Q: What surface of the target does the binder cover?

A: The target is a bacterial Sel1 repeat family protein, and the modelled site spans helices near its C-terminus and the loop that follows them. All structures and binding changes here come from computation, not from experiment.

Q: The target sequence is: MSGRGALVTNRFGWRWLLAAMMVLLSCPFSSAFADPSSRHQLQALAGQGDANAQWMLGQALLTGSLGETDEAEAVRWLQLAADQGHVLAQRDMGMLYEQGQGVTQDVLEAFFWYSLASRQDSSRARLRRDALAAMLTVEQHEAIAARLKGWRPRK

The starting nanobody, numbered sequentially along its chain, is: QVQLQESGGGLVAAGGSLRLSCAASGNISGSAIMGWYRQAPGKERELVASITDSGETYYADSVKGRFTISRDNAKNTVYLAMASLKPEDTAVYYCAALFFYDDDDEDQPLYIEFYWGQGTQVTVSS

Modelled complex:
């Protein structure tokens, strides 16, 4: 159980409101993801190509819920899930490129991944897509539009 | 087809103000980012200001603090309030709209379409 139940961060001096949903106080979701056996099982499913397992493993590597963080490895797993059309992984790839977390910051790549994620999910992806689109040049919009038109999920 | 119609341009003295309007009409579907670009003689068209349908705004550095973009989603209209105008603001101002079209068919690609108005001249005399 993490010790900081309330966390606030901000953009111009604001703090996060951790309204988590309360990510539950707990109950027990004990430290099951810190269990080495659970990590190995998740890694095996991800290695077999299961997109949801790839997304879960990438998330765990970002948060440290399996013991350690490794942002570069998280990007690799999230990319595999995103390439398969996993919507939450696509949103996460957008956030990672927008922030430069685990990858070099790249607003165009962020816009691309947020645009894919916005088809099926998440008002958050749509809001970030629109914010990035408002800053791009016409040439940049055209390049990303062409890339989106040709994109297909991998099997 | 979406059509964009600008109005409100004209001649104004330096330090003056103008308000541009752009109304969108036609087959409007999907969400839109609307904004203003400008093109001075001999220069490339540049972004001036843009606004998302949720109201988030962006401005070119050259106009921050002097120009304000706003929109009325019920009228599909975007506005550019220009204050403290300078001779270097002289240009043709174009309204632009970027539409995202979501297709329910998962095999179809996401479409992005751009529309431009015909432009309105703003001339700032010194």
């Amino acid at each position: 159980m993490s010790g900081r139940g309330a966390l606030v961060t901000n953009r111009f001096g604001w703090r996060w409101l951790l309204a988590a949903m309360m990510v539950l106080l707990s109950c027990p979701f004990s430290s099951a993801f810190a269990d080495p056996s659970s990590r190995h099982q998740l890694q095996a499913l991800a290695g077999q190509g299961d997109a949801n397992a790839q997304w879960m493993l990438g998330q765990a590597l970002l948060t440290g819920s399996l013991g350690e963080t490794d942002e570069a490895e998280a990007v690799r797993w999230l990319q595999l899930a995103a390439d398969q059309g996993h919507v939450l992984a696509q949103r996460d790839m957008g956030m990672l490129y927008e922030q430069g977390q685990g990858v070099t910051q790249d607003v165009l790549e962020a816009f691309f991944w947020y645009s894919l994620a916005s088809r099926q999910d998440s008002s958050r992806a749509r809001l970030r897509r629109d914010a990035l689109a408002a800053m791009l040049t016409v040439e940049q919009h055209e390049a990303i539009a062409a890339r989106l038109k040709g994109w297909r999920p991998r099997k | 087809q979406v059509q964009l119609q600008e109005s409100g341009g004209g001649l104004v003295a330096a330090g003056g103000s103008l308000r541009l309007s752009c109304a969108a009409s036609g087959n409007i579907s999907g969400s839109a980012i609307m904004g203003w670009y400008r093109q001075a003689p001999g220069k490339e068209r540049e972004l001036v200001a843009s606004i998302t349908d949720s109201g988030e705004t962006y401005y070119a550095d050259s106009v921050k603090g002097r120009f304000t973009i706003s929109r009325d989603n019920a009228k599909n209209t975007v506005y550019l309030a220009m204050a403290s105008l300078k001779p270097e603001d002289t240009a043709v101002y174009y309204c632009a709209a970027l539409f995202f079209y979501d297709d329910d068919d998962e095999d179809q690609p996401l479409y992005i379409e751009f529309y431009w108005g015909q432009g309105t001249q703003v001339t700032v005399s010194s």

What does I33F do in CDR1?

A: Predicted affinity rises sharply. The starting nanobody has no reliable placement on the target, whereas this variant settles with F33 against target A133 and A134. Such small side chains probably leave room for a broad ring to lie close to the helix. This variant becomes the current lead.

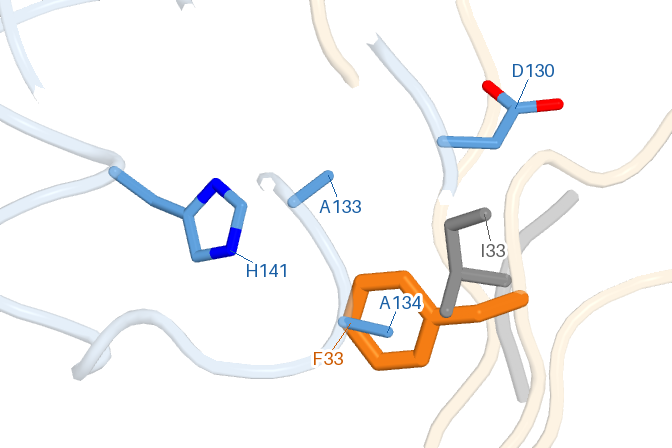
I33F beside target D130, A133, A134 and H141, with the old side chain gray, the new one orange and target residues blue. Only one of the repeated predictions is pictured each time, with dashes for its possible hydrogen bonds; the discussion ignores those that don't recur across predictions.

Q: What about S50Y+Y58L+D102V+L110K?

A: This variant is predicted to bind far more weakly, so the current lead stays. In the lead's CDR2, S50 hydrogen-bonds to the backbone of target A134, and Y58 rests on target M135. In CDR3, D102 forms a salt bridge with target R119, and L110 lies against target S115, R119 and L148. The variant cannot be placed with confidence. Crowding at 50 or a positive charge beside target R119 could be responsible, but the mutations cannot be judged separately.

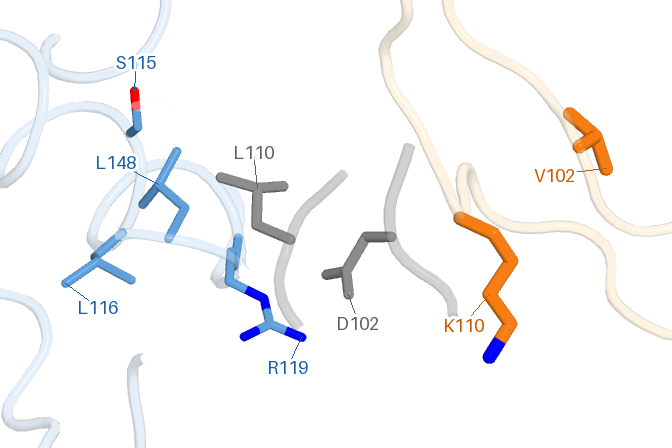
L110K and D102V laid onto the earlier design's pose, near target S115, L116, R119 and L148.

Q: And L110I by itself?

A: Predicted binding is improved, and the mutation is kept. Isoleucine retains the contacts with target R119 and L148 and touches L116 in place of S115. It is hydrophobic like leucine but branches nearer the backbone, a shape that may fit better between these helices.

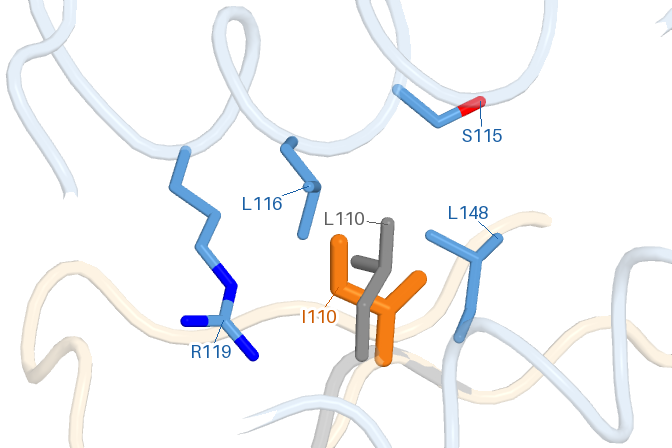
L110I among target S115, L116, R119 and L148.

Q: How does F114W fare, late in CDR3?

A: Predicted binding is essentially unchanged. F114 touches target H141, and the larger tryptophan also reaches target V138, but binder I112 loses its contact with target F111. The gain and loss may cancel. The current lead keeps F114.

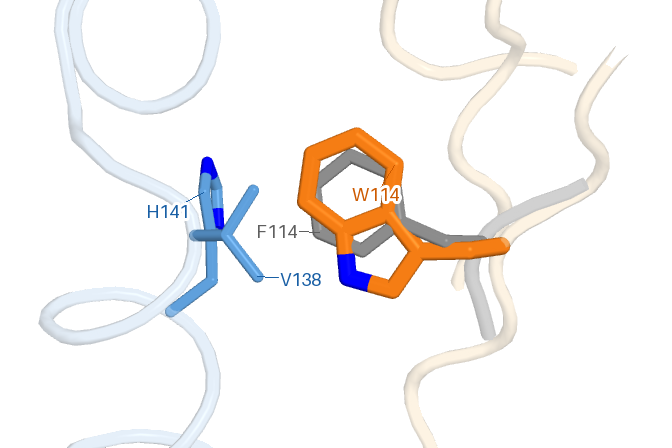
F114W next to target V138 and H141.

Q: What happens with Q108Y, in the same loop?

A: It is predicted to boost binding and joins the current lead. Glutamine only grazes target R119, while tyrosine hydrogen-bonds to it and lies against R119, W151 and P153. Tryptophan and proline are good partners for an aromatic ring, which plausibly explains the gain. It comes even though binder framework residue E44 now sits near the similarly charged target E139.

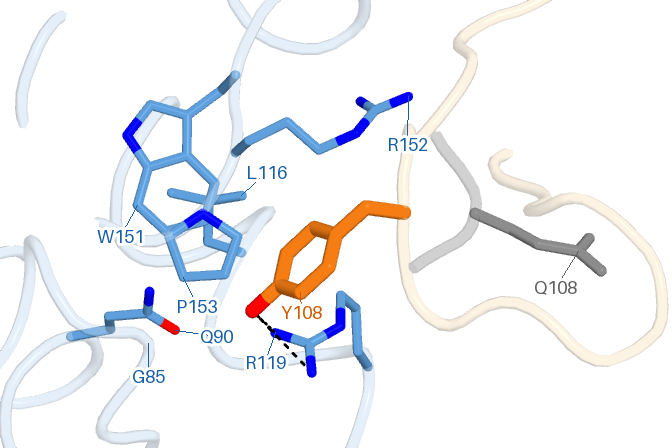
Q108Y with nearby target residues, including R119, W151, R152 and P153.

Q: What comes of F100L+E106D+D107P+F114W, all in CDR3?

A: Predicted affinity rises, and all four are carried forward. L100 touches target F111 and R129, as the phenylalanine did. D106 makes a salt bridge with target R152, where E106 had no lasting partner. D107 only brushed target R119 and Q120, but the backbone of P107 hydrogen-bonds to R119. W114 again adds target V138.

Binder Y108 gives up its hydrogen bond and binder P109 leaves target R152, while binder I110 gains contact with target S115 and backbone-to-backbone hydrogen bonds with target L148 and K149. Proline may stiffen the loop in a suitable shape, though no single mutation can be credited, and F114W alone was neutral earlier.

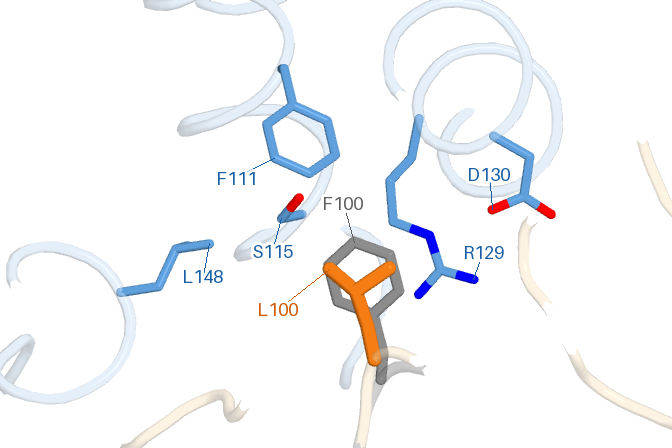
F100L among target F111, S115, R129, D130 and L148.

Q: What is the effect of Y108I?

A: Predicted binding is greatly reduced, so Y108 stays. In the current lead its ring spans target W151, R152 and P153. Isoleucine keeps only W151 of these, although its backbone hydrogen-bonds to target R119. Binder I110 also loses target L116 and its backbone bonds to target L148 and K149, suggesting that the ring helps seat the neighbouring stretch of CDR3.

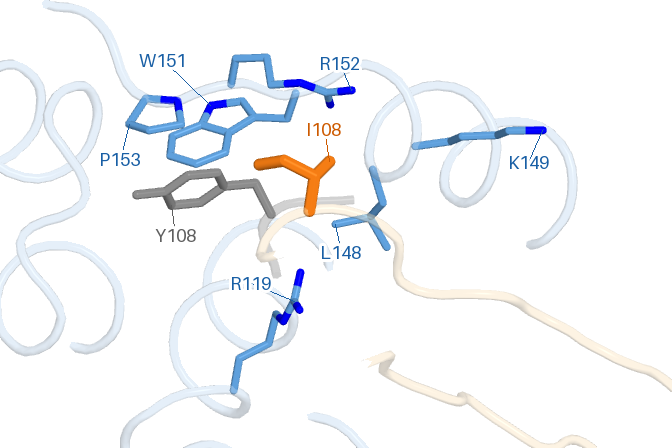
Y108I near target R119, L148, K149, W151, R152 and P153.

Q: How about S31E+F33A+L98K+L100M?

A: The calculation strongly disfavors it, and it is dropped. In the current lead, S31 skims target D130, F33 covers target A133 and A134, L98 in CDR3 rests on target H141, and L100 meets target F111 and R129. No dependable arrangement emerges for the variant. Removing the ring at 33 is a likely contributor, given the effect of I33F, but an acid near target D130 or a lysine in a packed position could also hurt.

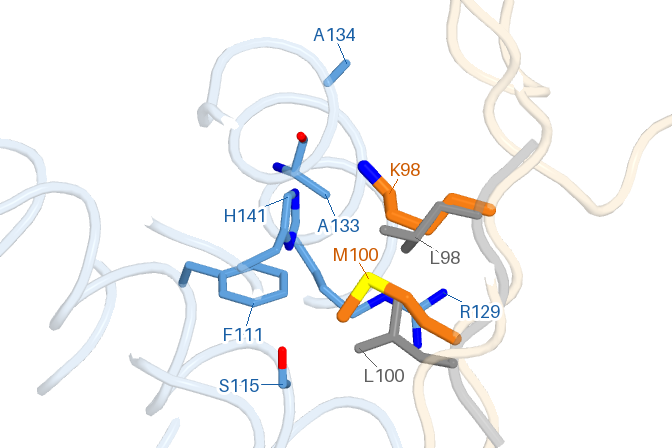
L100M and L98K laid onto the earlier design's pose, with target F111, S115, R129, A133, A134 and H141.

Q: And L98I+L100N+D102N+Y111E?

A: Predicted affinity falls steeply, leaving the current lead in place. These mutations alter both packed leucines, along with D102, now only lightly touching target R119, and Y111, which leans on target K149. Glutamate might in principle pair with that lysine, but the variant has no trustworthy pose in which to check. Trading hydrophobic surface for polar groups at 100 and 111 is one possible cause.

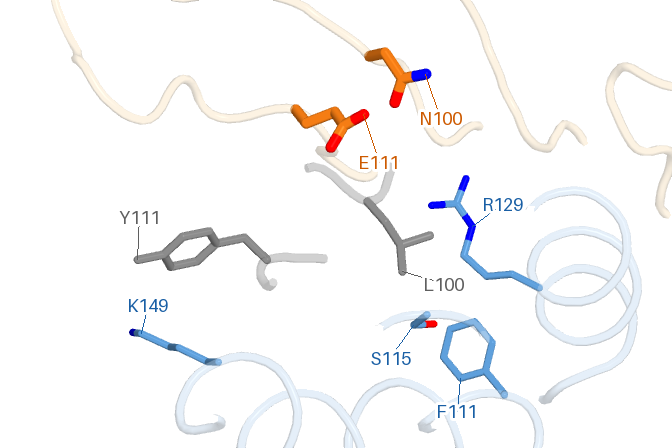
L100N and Y111E laid onto the earlier design's pose, beside target F111, S115, R129 and K149.

Q: What does L98T do alone?

A: It is predicted to diminish binding greatly, and L98 is retained. Leucine reaches target H141, while the shorter, more polar threonine makes no persistent contact. Binder F33 picks up H141, but binder A32 loses target D130, and binder I110 loses target S115 and its backbone bond to target L148. Leucine thus seems to support packing well beyond its own contact.

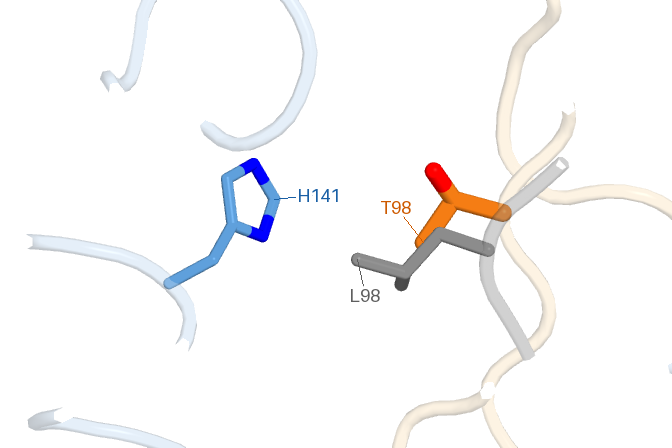
L98T beside target H141.

Q: What is the result for S31M+F33L+S54F+Y108Q?

A: Predicted binding is much reduced, and none of these is adopted. Binder S31 and, in CDR2, S54 make only glancing contact with target D130 and L127, respectively. The rings of F33 and Y108, however, cover the target's alanine pair and C-terminal loop. Replacing both may be why the variant finds no convincing position, though the added bulk at the serines could contribute.

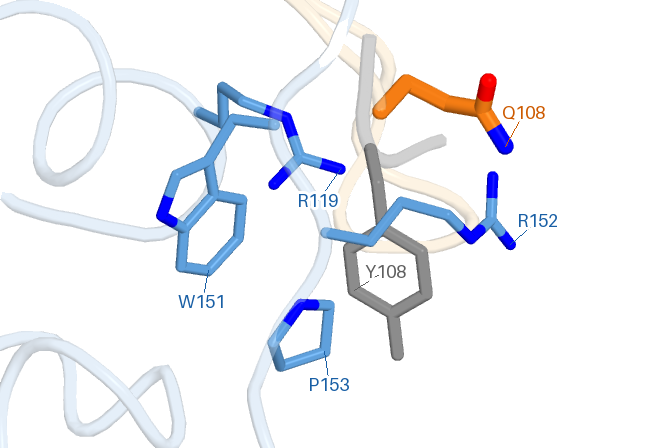
Y108Q laid onto the earlier design's pose, near target R119, W151, R152 and P153.

Q: How does S31N+Y58L+P109I+I110D compare?

A: It is predicted to bind more weakly and is set aside. N31 grazes target D130 as serine did, and L58 keeps target M135 while adding A134. I109 loses the proline's contact with target K149. D110 forms a salt bridge with target R119 but gives up isoleucine's packing and backbone hydrogen bonds. Other contacts shift too: in the binder framework, Y37 leaves target V138, and L47 moves from target M135 to A134. The new charge pair probably fails to repay the lost packing, although I110D is not isolated here.

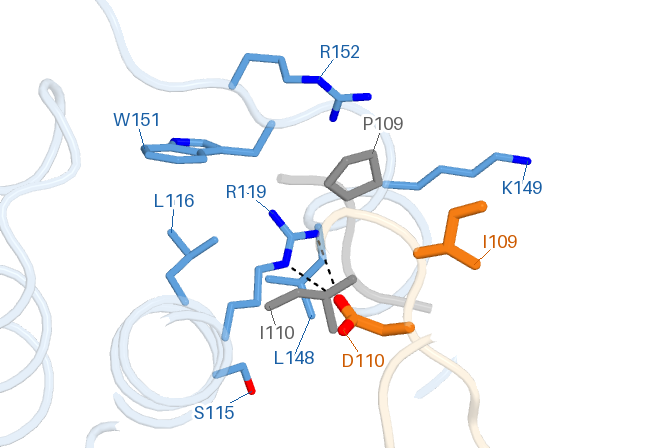
I110D and P109I with target S115, L116, R119, L148, K149, W151 and R152.

Q: And P109G?

A: Predicted affinity stays about level, and the current lead keeps its proline. Glycine loses the contact with target K149 but makes a backbone hydrogen bond to target R119, against which binder D102 now also rests. The proline side chain appears dispensable when other contacts compensate.

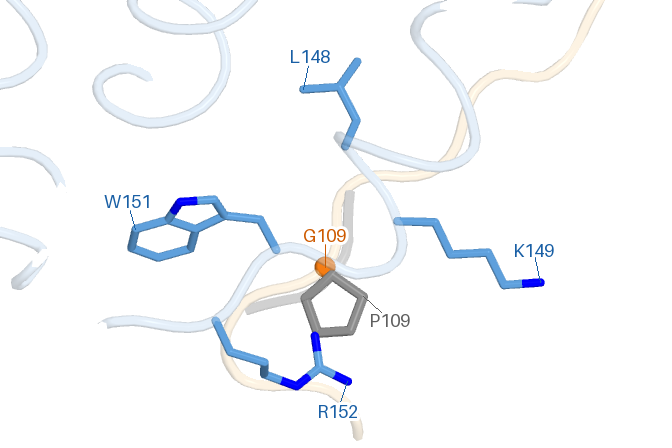
P109G near target L148, K149, W151 and R152.

Q: What follows from L98N+D106E+Y108Q+I112T?

A: This variant is heavily disfavored by the calculation and is not kept. In the current lead, L98 meets target H141, D106 pairs with target R152, Y108 covers target W151 to P153, and I112 lies on target A145 and L148. The variant lacks a reliable binding geometry. The single mutations at 98 and 108 make those positions plausible causes, while the effects at 106 and 112 remain unresolved.

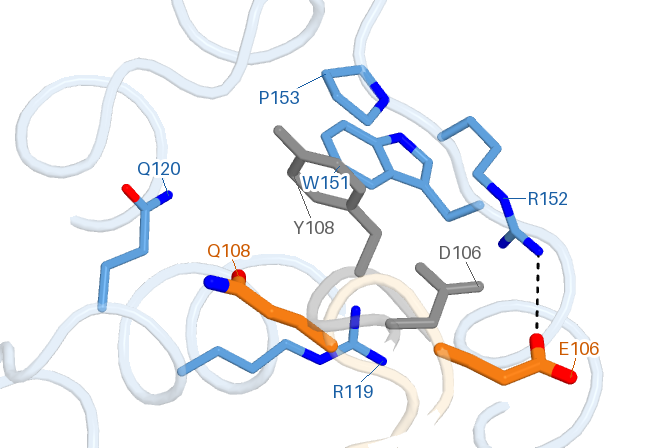
Y108Q and D106E with target R119, Q120, W151, R152 and P153.

Q: What about I110E?

A: Predicted affinity falls a long way, so I110 remains. Isoleucine nestles among target S115, L116, R119 and L148 and bonds to the backbone of L148 and K149. Glutamate holds no stable contact, even with R119. Binder D106 loses its salt bridge, and binder P109 and I112 lose target K149 and L148, respectively. Binder D102 gains salt bridges with target R126 and R129, apparently too little to replace a hydrophobic anchor.

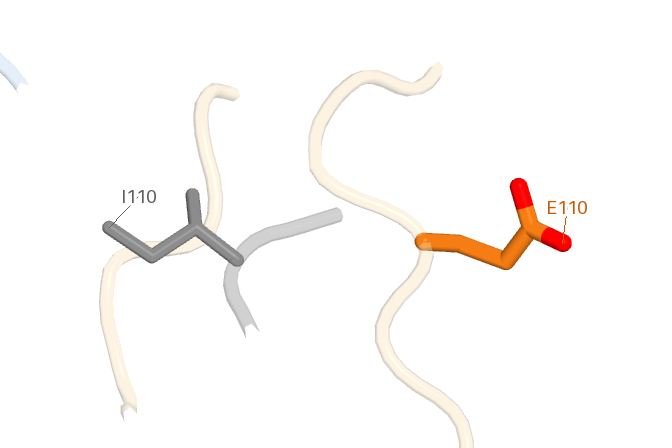
I110E, with the old binder laid onto the new pose and no target residue near enough to draw.

Q: Which design comes out best overall?

A: It is the one carrying I33F+F100L+E106D+D107P+Q108Y+L110I+F114W. It is predicted to bind far more tightly than the starting nanobody, through a confidently modelled interface.

Its sequence is: QVQLQESGGGLVAAGGSLRLSCAASGNISGSAFMGWYRQAPGKERELVASITDSGETYYADSVKGRFTISRDNAKNTVYLAMASLKPEDTAVYYCAALFLYDDDDDPYPIYIEWYWGQGTQVTVSS

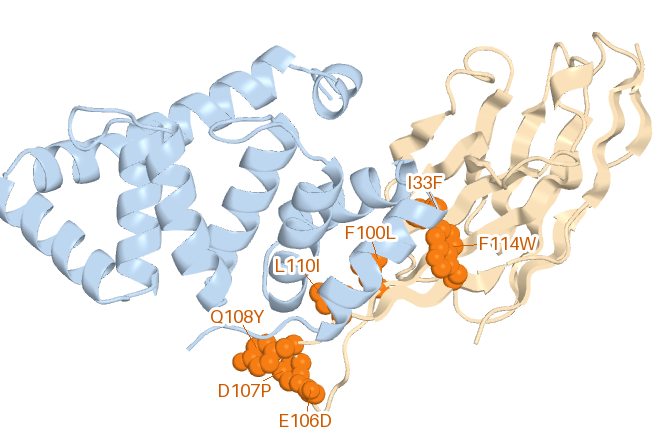
The final complex, with the target pale blue, the binder pale orange and side chains that differ from the start as orange spheres.

Q: What does this target want from a binder?

A: The predictions favor well-fitted hydrophobic side chains, mostly from CDR3. Single mutations give the clearest evidence: phenylalanine at 33 over target A133 and A134, leucine at 98 against target H141, tyrosine at 108 along target W151 to P153, and isoleucine at 110 between target L116 and L148, with its backbone paired to the target's.

Binder L100, the D106 salt bridge to target R152, P107 and W114 are favored only as a group. Binder S50, Y58, Y111 and I112 add modelled contacts whose individual worth is unknown, while P109G and F114W alone make little predicted difference.

The predictions argue against replacing the rings at 33 and 108, putting a short polar residue at 98, or placing a charge at 110. Although the site is bordered by arginines, variants that gain salt bridges at the expense of that packing are predicted to bind more weakly.